# Side-chain swaps in a nanobody against Ribonuclease Z

The target is Ribonuclease Z from Aquirufa, possibly a single domain of it.

Target sequence: MDKTAYQSIDHYIESQDVDKHDRLQVIRKIMQQLIPESVEVISYHMPAFKWKGKIVAYFGAFKDHISLFPHASCIEAFQDQSKNYVMSKGTIQFPMNKELPQGLIREMIQFRIQEMELQIKMKKSK

Starting nanobody, numbered sequentially rather than by an antibody scheme: EVQLVESGGGVVQPGGSLRLSCAASGFTLSRYVMYWYRQAAGIERELIASILPTGYTKYADSVKGRFTISRDNSENTMYLQMNSLRAEDTGLYYCVKMPQIIGRRGIGDDVWGQGTLVTVSS

Modelled complex:
């Protein structure tokens, strides 16, 4: 079992099958546009964006889909809008045989940004 | 001009209910994250309830199950239904608008209402 130590999102994308490259770059661009102050990182062997010290979301390529990992709260909030996709507690899969739903992805990332900012504003309630 | 006007505060006995209103003008309330803060004397401010543009709501543990945040988009008004009130709920309640947080245009300050006083006393 070999694990690849990716050095950057560029390195990760170039290491994937060519048919995945454009979709990965589209997701990366969405993240950059919505959170230009964020930092690109590799975490859990895949691309992620960090904003204000915390992970916004991870994304990565798999054999027949692209996955977004926008945390469980986001998956919960978007269940109705995402009924046509395979989901689990913290992930959603975008199959290669369908058009990438850029609008939905933008809404999910915007939700994460709003949620993170709200958490920063929270006072202790315990 | 952006304005938030809270109302509905008052004096209530323990176990009672109150409904706070936050009338918004100068912006479309449903496009922003909106929330309620409360401030009791000698205690730090507490964010107790929030509603996101998607309609998703969040609550502090201290009010979960007792308070409900909602909005009426046709009236551009947010509400806080407070049930099973306790003495510790006494405080000044503020309606707050979070600025848009998209790129550099998301820089700005929260907009606060003036507050409405809730007193829970025997």

All structures and effects on binding described here come from computation, not from experiment.

## 1. L52Y

The starting nanobody is the first template. Its L52, in CDR2, rests against target helix residues F111 and L118. The swap L52Y is predicted to improve binding.

Tyrosine keeps both partners and adds target Q114 and E115, so the benefit probably comes from covering more of the helix. Elsewhere, binder Y37, E44 and M98 pick up target S125, K126 and Q114, respectively, while binder S50 leaves target L118 and binder P53 leaves target Q114. This variant becomes the template.

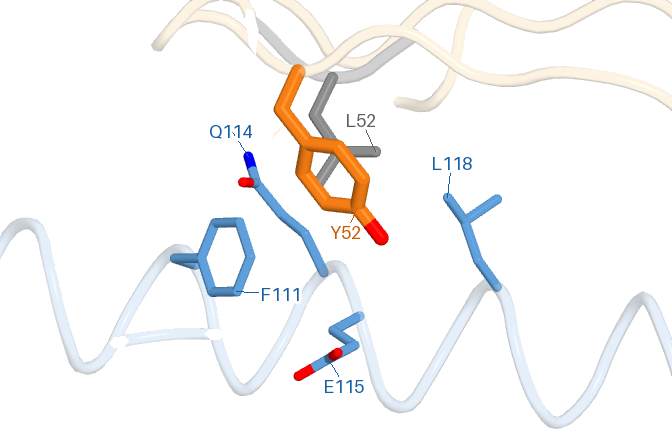
L52Y beside target F111, Q114, E115 and L118, with the old side chain gray, the new one orange and target residues blue. Throughout, dashed lines are the polar contacts of just the one model drawn; some don't hold up in repeat predictions, and the text doesn't count them.

## 2. Y52M

Y52M replaces the CDR2 ring that lies across target F111, Q114, E115 and L118 with a flexible chain. Predicted binding is essentially unchanged.

Methionine reaches the same residues, and binder S50 regains target L118. This suggests that an uncharged side chain with enough reach can serve here without being aromatic. The template keeps Y52.

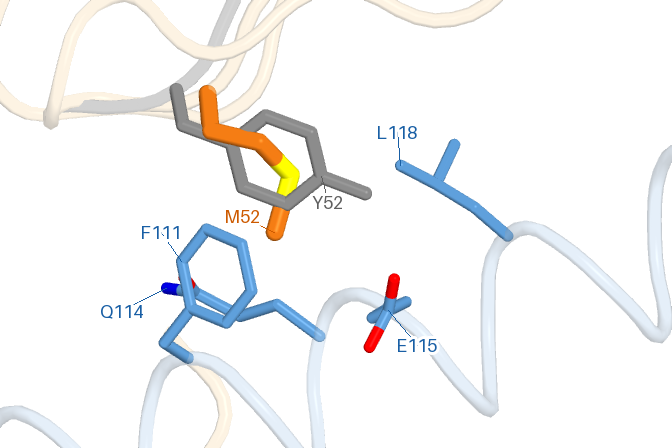
Y52M with target F111, Q114, E115 and L118.

## 3. G106P

Binder G106 lies in CDR3 and has no lasting contact with the target. G106P is predicted to impair binding.

Proline finds no partner either, although binder R104 now touches target E37. The contacts do not explain the loss; proline may restrict a backbone shape that the loop needs. Glycine stays.

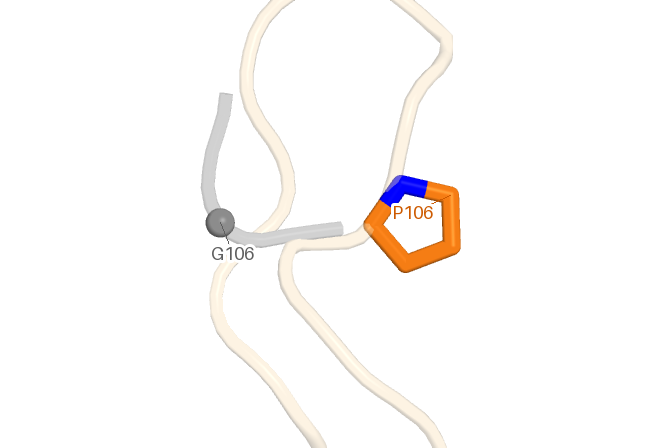
G106P, with the old binder overlaid on the new pose and no target residue near enough to draw.

## 4. D110W

D110W puts a large aromatic group in CDR3 where the aspartate forms a salt bridge with target K121. The swap is predicted to impair binding severely.

The variant cannot be placed reliably on the target, so its contacts are unknown. Loss of the charge pair, added bulk or both could be responsible. The template retains D110.

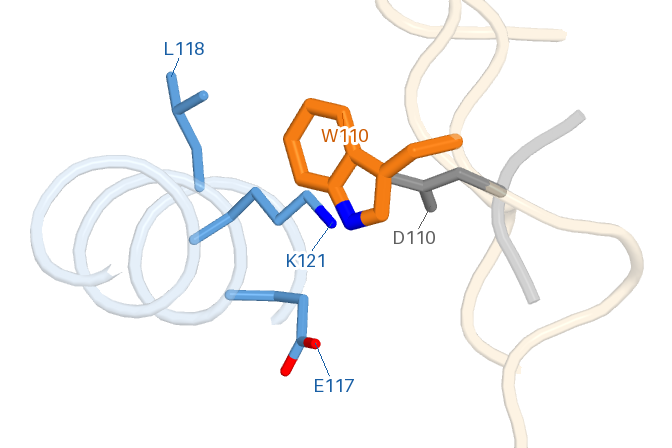
D110W near target E117, L118 and K121.

## 5. V33I

In CDR1, binder V33 sits against target Q114 and L118. V33I lengthens it by one carbon and is predicted to impair binding greatly.

No dependable bound arrangement emerges. Since both residues are nonpolar and branched, the likely problem is size: the space against the helix may fit valine with little to spare. The swap is dropped.

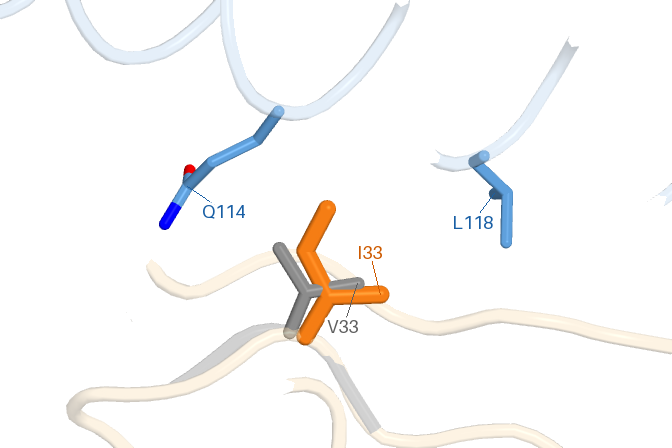
V33I with target Q114 and L118.

## 6. Y52I

This round exchanges the CDR2 tyrosine covering target F111, Q114, E115 and L118 for isoleucine. Y52I is predicted to impair binding sharply.

The modelled complex is too uncertain to supply contacts. Isoleucine is shorter than tyrosine or methionine and, unlike those two or the original leucine, branches next to the backbone. It may crowd its neighbors while failing to span the helix. Y52 remains.

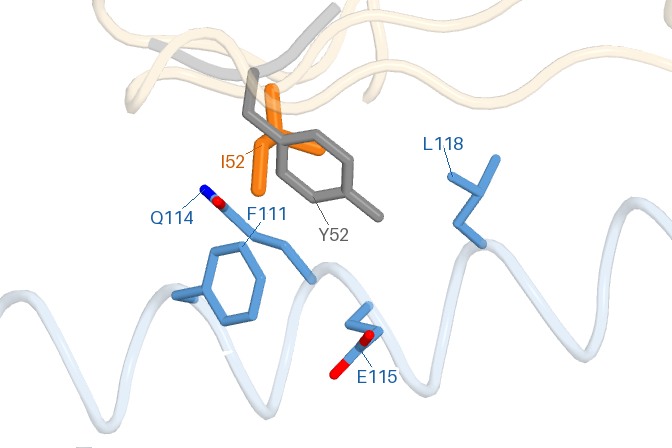
Y52I alongside target F111, Q114, E115 and L118.

## 7. Y56D

The template's Y56, in CDR2, contacts the helical target residues E76, A77 and F111. Swapping it for aspartate is predicted to impair binding by a wide margin.

The variant has no convincing position on the target. Y56D removes a broad ring from A77 and F111 and would bring a negative charge near E76, either of which could be costly. It is not carried forward.

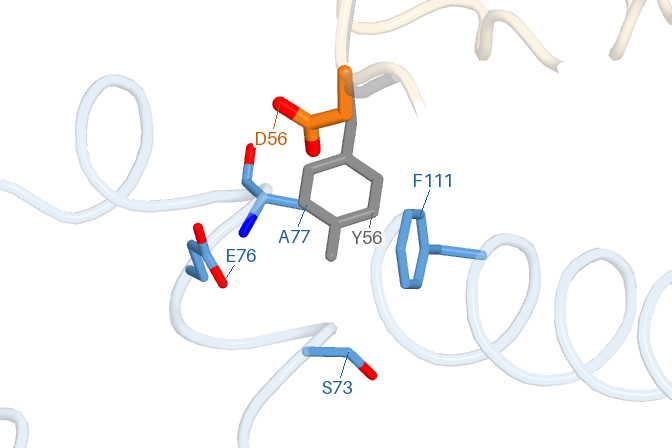
Y56D overlaid on the earlier pose, with target S73, E76, A77 and F111.

## 8. Y52R

Y52R introduces a positive charge where the CDR2 tyrosine meets target F111, Q114, E115 and L118. Binding is predicted to be heavily impaired.

No trustworthy complex is available to inspect. Arginine has reach and could in principle pair with E115, but burying its charge beside the nonpolar F111 and L118 is probably unfavorable. The template is unchanged.

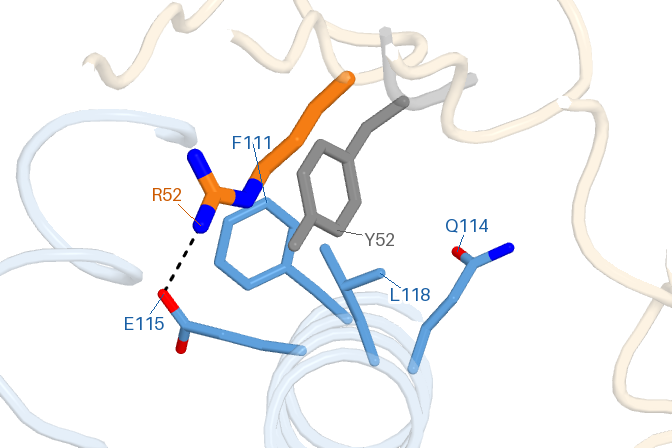
Y52R with target F111, Q114, E115 and L118.

## 9. M98W

Binder M98, in CDR3, lies among target Q114, E117, L118 and K121. M98W is predicted to impair binding strongly.

How this variant would sit on the target is unclear. A plausible reading is that slender methionine bends to fit between these helix side chains, whereas a rigid double ring cannot. M98 is kept.

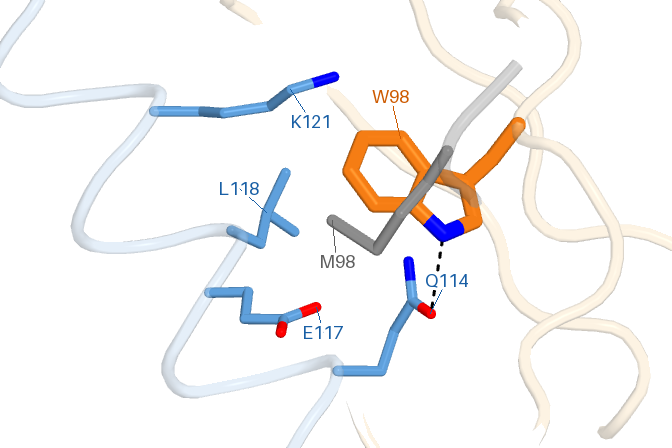
M98W among target Q114, E117, L118 and K121.

## 10. I101R

I101R changes a CDR3 residue that leans on target I113 and E117. The swap is predicted to leave binding about the same.

Arginine still touches I113 and forms salt bridges with target E37 and E117. Binder E44 gains target S125, and target L118 gains binder L47 while losing binder V33. The new charge pairs may only repay the cost of drawing charged groups out of water. The template keeps I101.

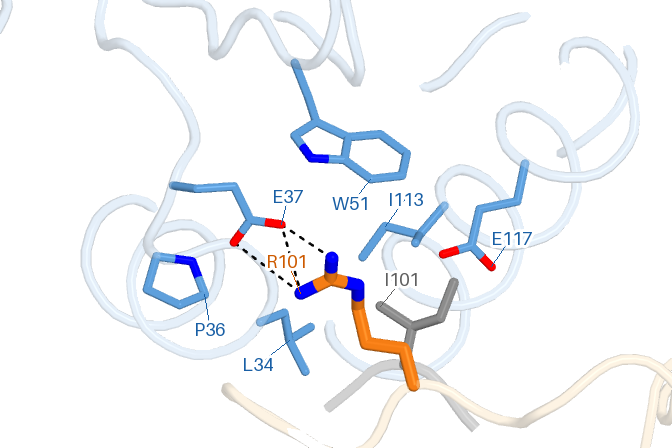
I101R with target L34, P36, E37, W51, I113 and E117.

## 11. R104G

The template's R104, in CDR3, has no consistent partner on the target. R104G removes its side chain and is predicted to improve binding.

G104 forms a hydrogen bond with target L34, backbone to backbone. Binder I101 also gains a backbone hydrogen bond to target Q110, and binder R105 a salt bridge with target E37. Glycine's wider range of backbone angles probably lets the loop settle against the target. This variant becomes the template, carrying L52Y/R104G.

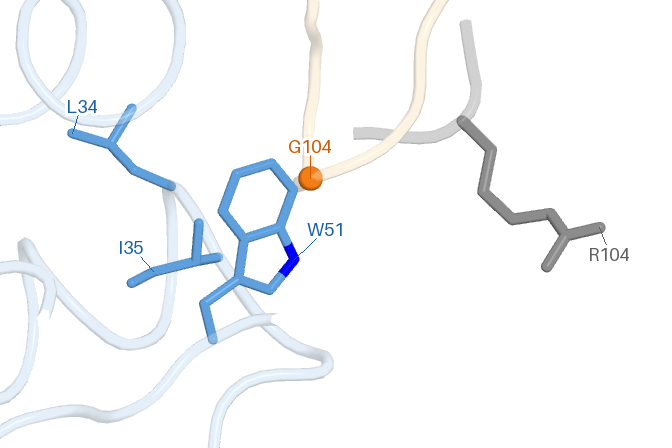
R104G near target L34, I35 and W51, with the old binder overlaid on the new pose.

## 12. R105W

R105W replaces the CDR3 arginine that now pairs with E37, in a target loop. This is predicted to impair binding.

Tryptophan lies against E37 but cannot form a salt bridge, and binder E44 loses target K126. Simple contact with an acidic side chain appears to be a poor substitute for an opposite charge. R105 stays.

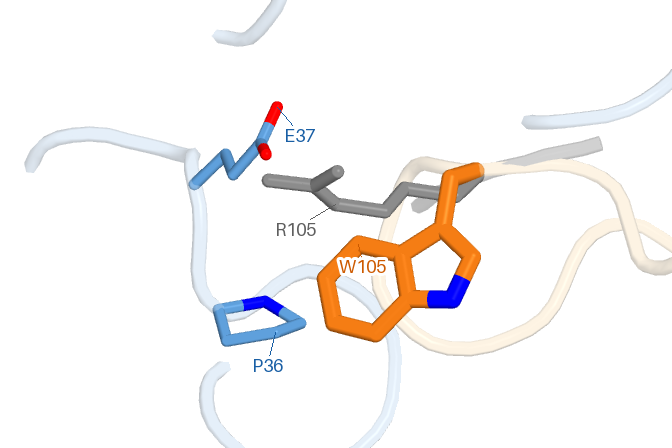
R105W beside target P36 and E37.

## 13. Y56N

In the current template, Y56 of CDR2 touches target S73, E76, A77 and F111. Y56N substitutes a small, neutral amide and is predicted to impair binding severely.

The variant's placement is uncertain. Asparagine resembles the aspartate of round 7 without its charge, so repulsion from E76 cannot explain both results. Loss of the large ring is the likelier common cause. The template retains Y56.

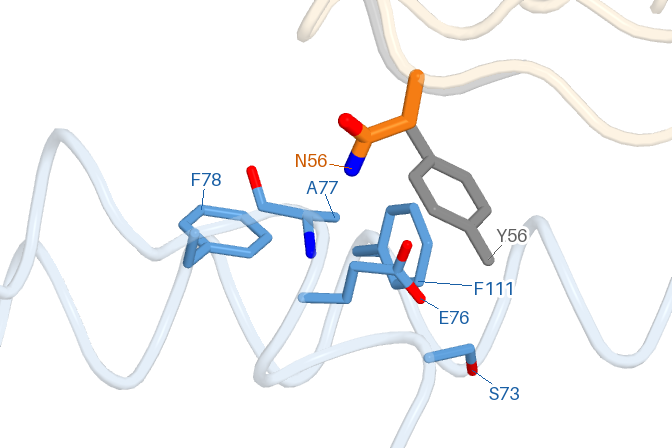
Y56N overlaid on the earlier pose, with target S73, E76, A77, F78 and F111.

## 14. T54V

Binder T54, in CDR2, rests on target F78. T54V exchanges its hydroxyl for a methyl group and is predicted to improve binding greatly.

Valine keeps F78 and also meets target F111. Because threonine and valine have nearly the same shape, the gain likely comes from giving the two phenylalanines a fully nonpolar partner and no longer burying a hydroxyl. The template now carries L52Y/T54V/R104G.

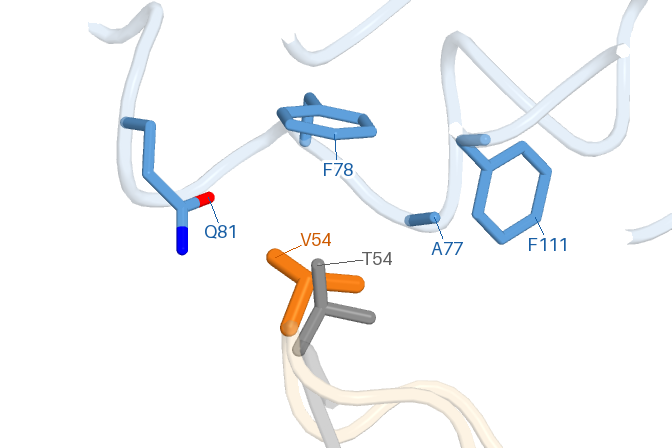
T54V with target A77, F78, Q81 and F111.

## 15. Y56L

Y56L places an aliphatic side chain where the CDR2 tyrosine contacts target E76, A77 and F111. The prediction is a large impairment of binding.

Leucine holds A77 and F111 but loses E76, and the backbone hydrogen bond between binder I101 and target Q110 disappears. Together with rounds 7 and 13, this suggests that the site needs tyrosine's length or flat face, and that nonpolar character alone is insufficient. Y56 is kept.

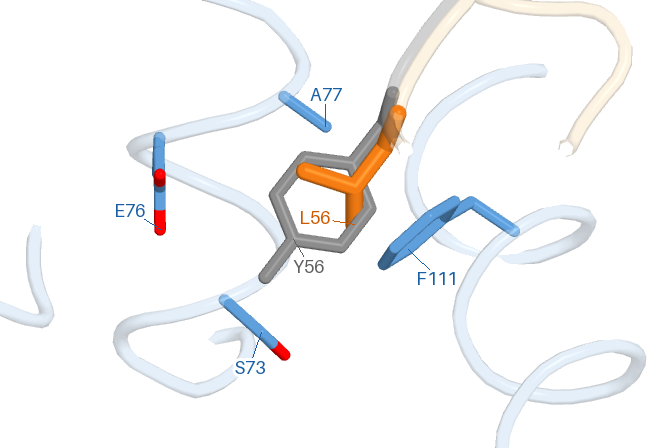
Y56L near target S73, E76, A77 and F111.

## 16. I101L

In CDR3, binder I101 makes a backbone hydrogen bond to target Q110 and touches target I113, Q114 and E117. Swapping it for its isomer, leucine, is predicted to impair binding.

Leucine retains only I113 and E117. Binder G104 also loses its hydrogen bond with target L34, and binder L47 leaves target L118. Since arginine is tolerated here on an earlier template, isoleucine may not be essential; leucine's particular branching may instead shift the loop. I101 remains.

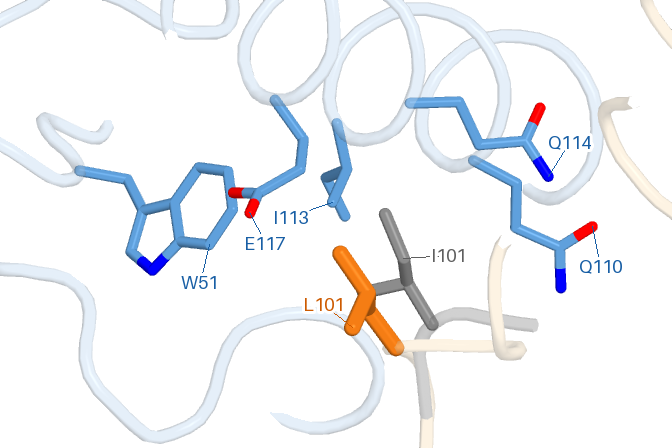
I101L with target W51, Q110, I113, Q114 and E117.

## 17. V54L

V54L enlarges the CDR2 residue that nestles against target F78 and F111. It is predicted to impair binding sharply.

Leucine keeps F78 but loses F111, and a new hydrogen bond from binder Y56 to target E76 does not compensate. The longer side chain probably fits poorly against the two rings, so shape seems to matter alongside polarity. The template keeps V54.

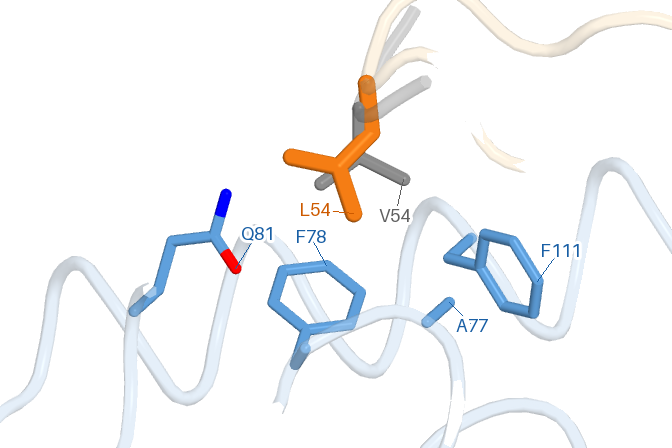
V54L beside target A77, F78, Q81 and F111.

## The best design and what the target favors

The best design overall is L52Y/T54V/R104G. It is predicted to bind far better than the starting nanobody, and its interface is modelled with confidence.

Final sequence: EVQLVESGGGVVQPGGSLRLSCAASGFTLSRYVMYWYRQAAGIERELIASIYPVGYTKYADSVKGRFTISRDNSENTMYLQMNSLRAEDTGLYYCVKMPQIIGGRGIGDDVWGQGTLVTVSS

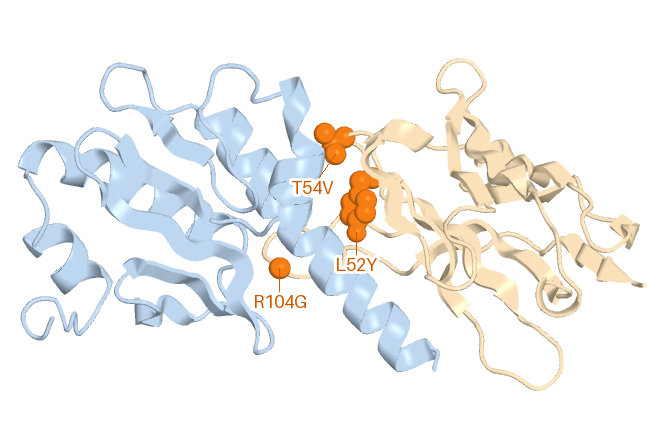
The whole final complex, with the target pale blue, the binder pale orange and the side chains changed by L52Y/T54V/R104G as orange spheres.

The predictions favor a binder that follows the target's helical surface from Q110 to S125 and covers the neighboring nonpolar patch of A77, F78 and F111. In CDR2, that means a far-reaching, uncharged tyrosine or methionine at 52, a compact, nonpolar valine at 54 and a tyrosine ring at 56. Small V33 and flexible M98 on the binder fit against the helix, while its Y35, Y37 and L47 extend the contact toward the target's C terminus.

Around this core, the favored design pairs binder D110 with target K121 and binder K58 with target E115, although K58 is never varied. In CDR3, the predictions prefer glycine at 104 and 106, arginine over tryptophan at 105, and isoleucine over leucine at 101, with backbone hydrogen bonds to target L34 and Q110.

For predicted binding, the changes to avoid are extra bulk at binder positions 33, 54 and 98, isoleucine or arginine at 52, smaller nonaromatic residues at 56, proline at 106, and tryptophan in place of a salt-bridging residue.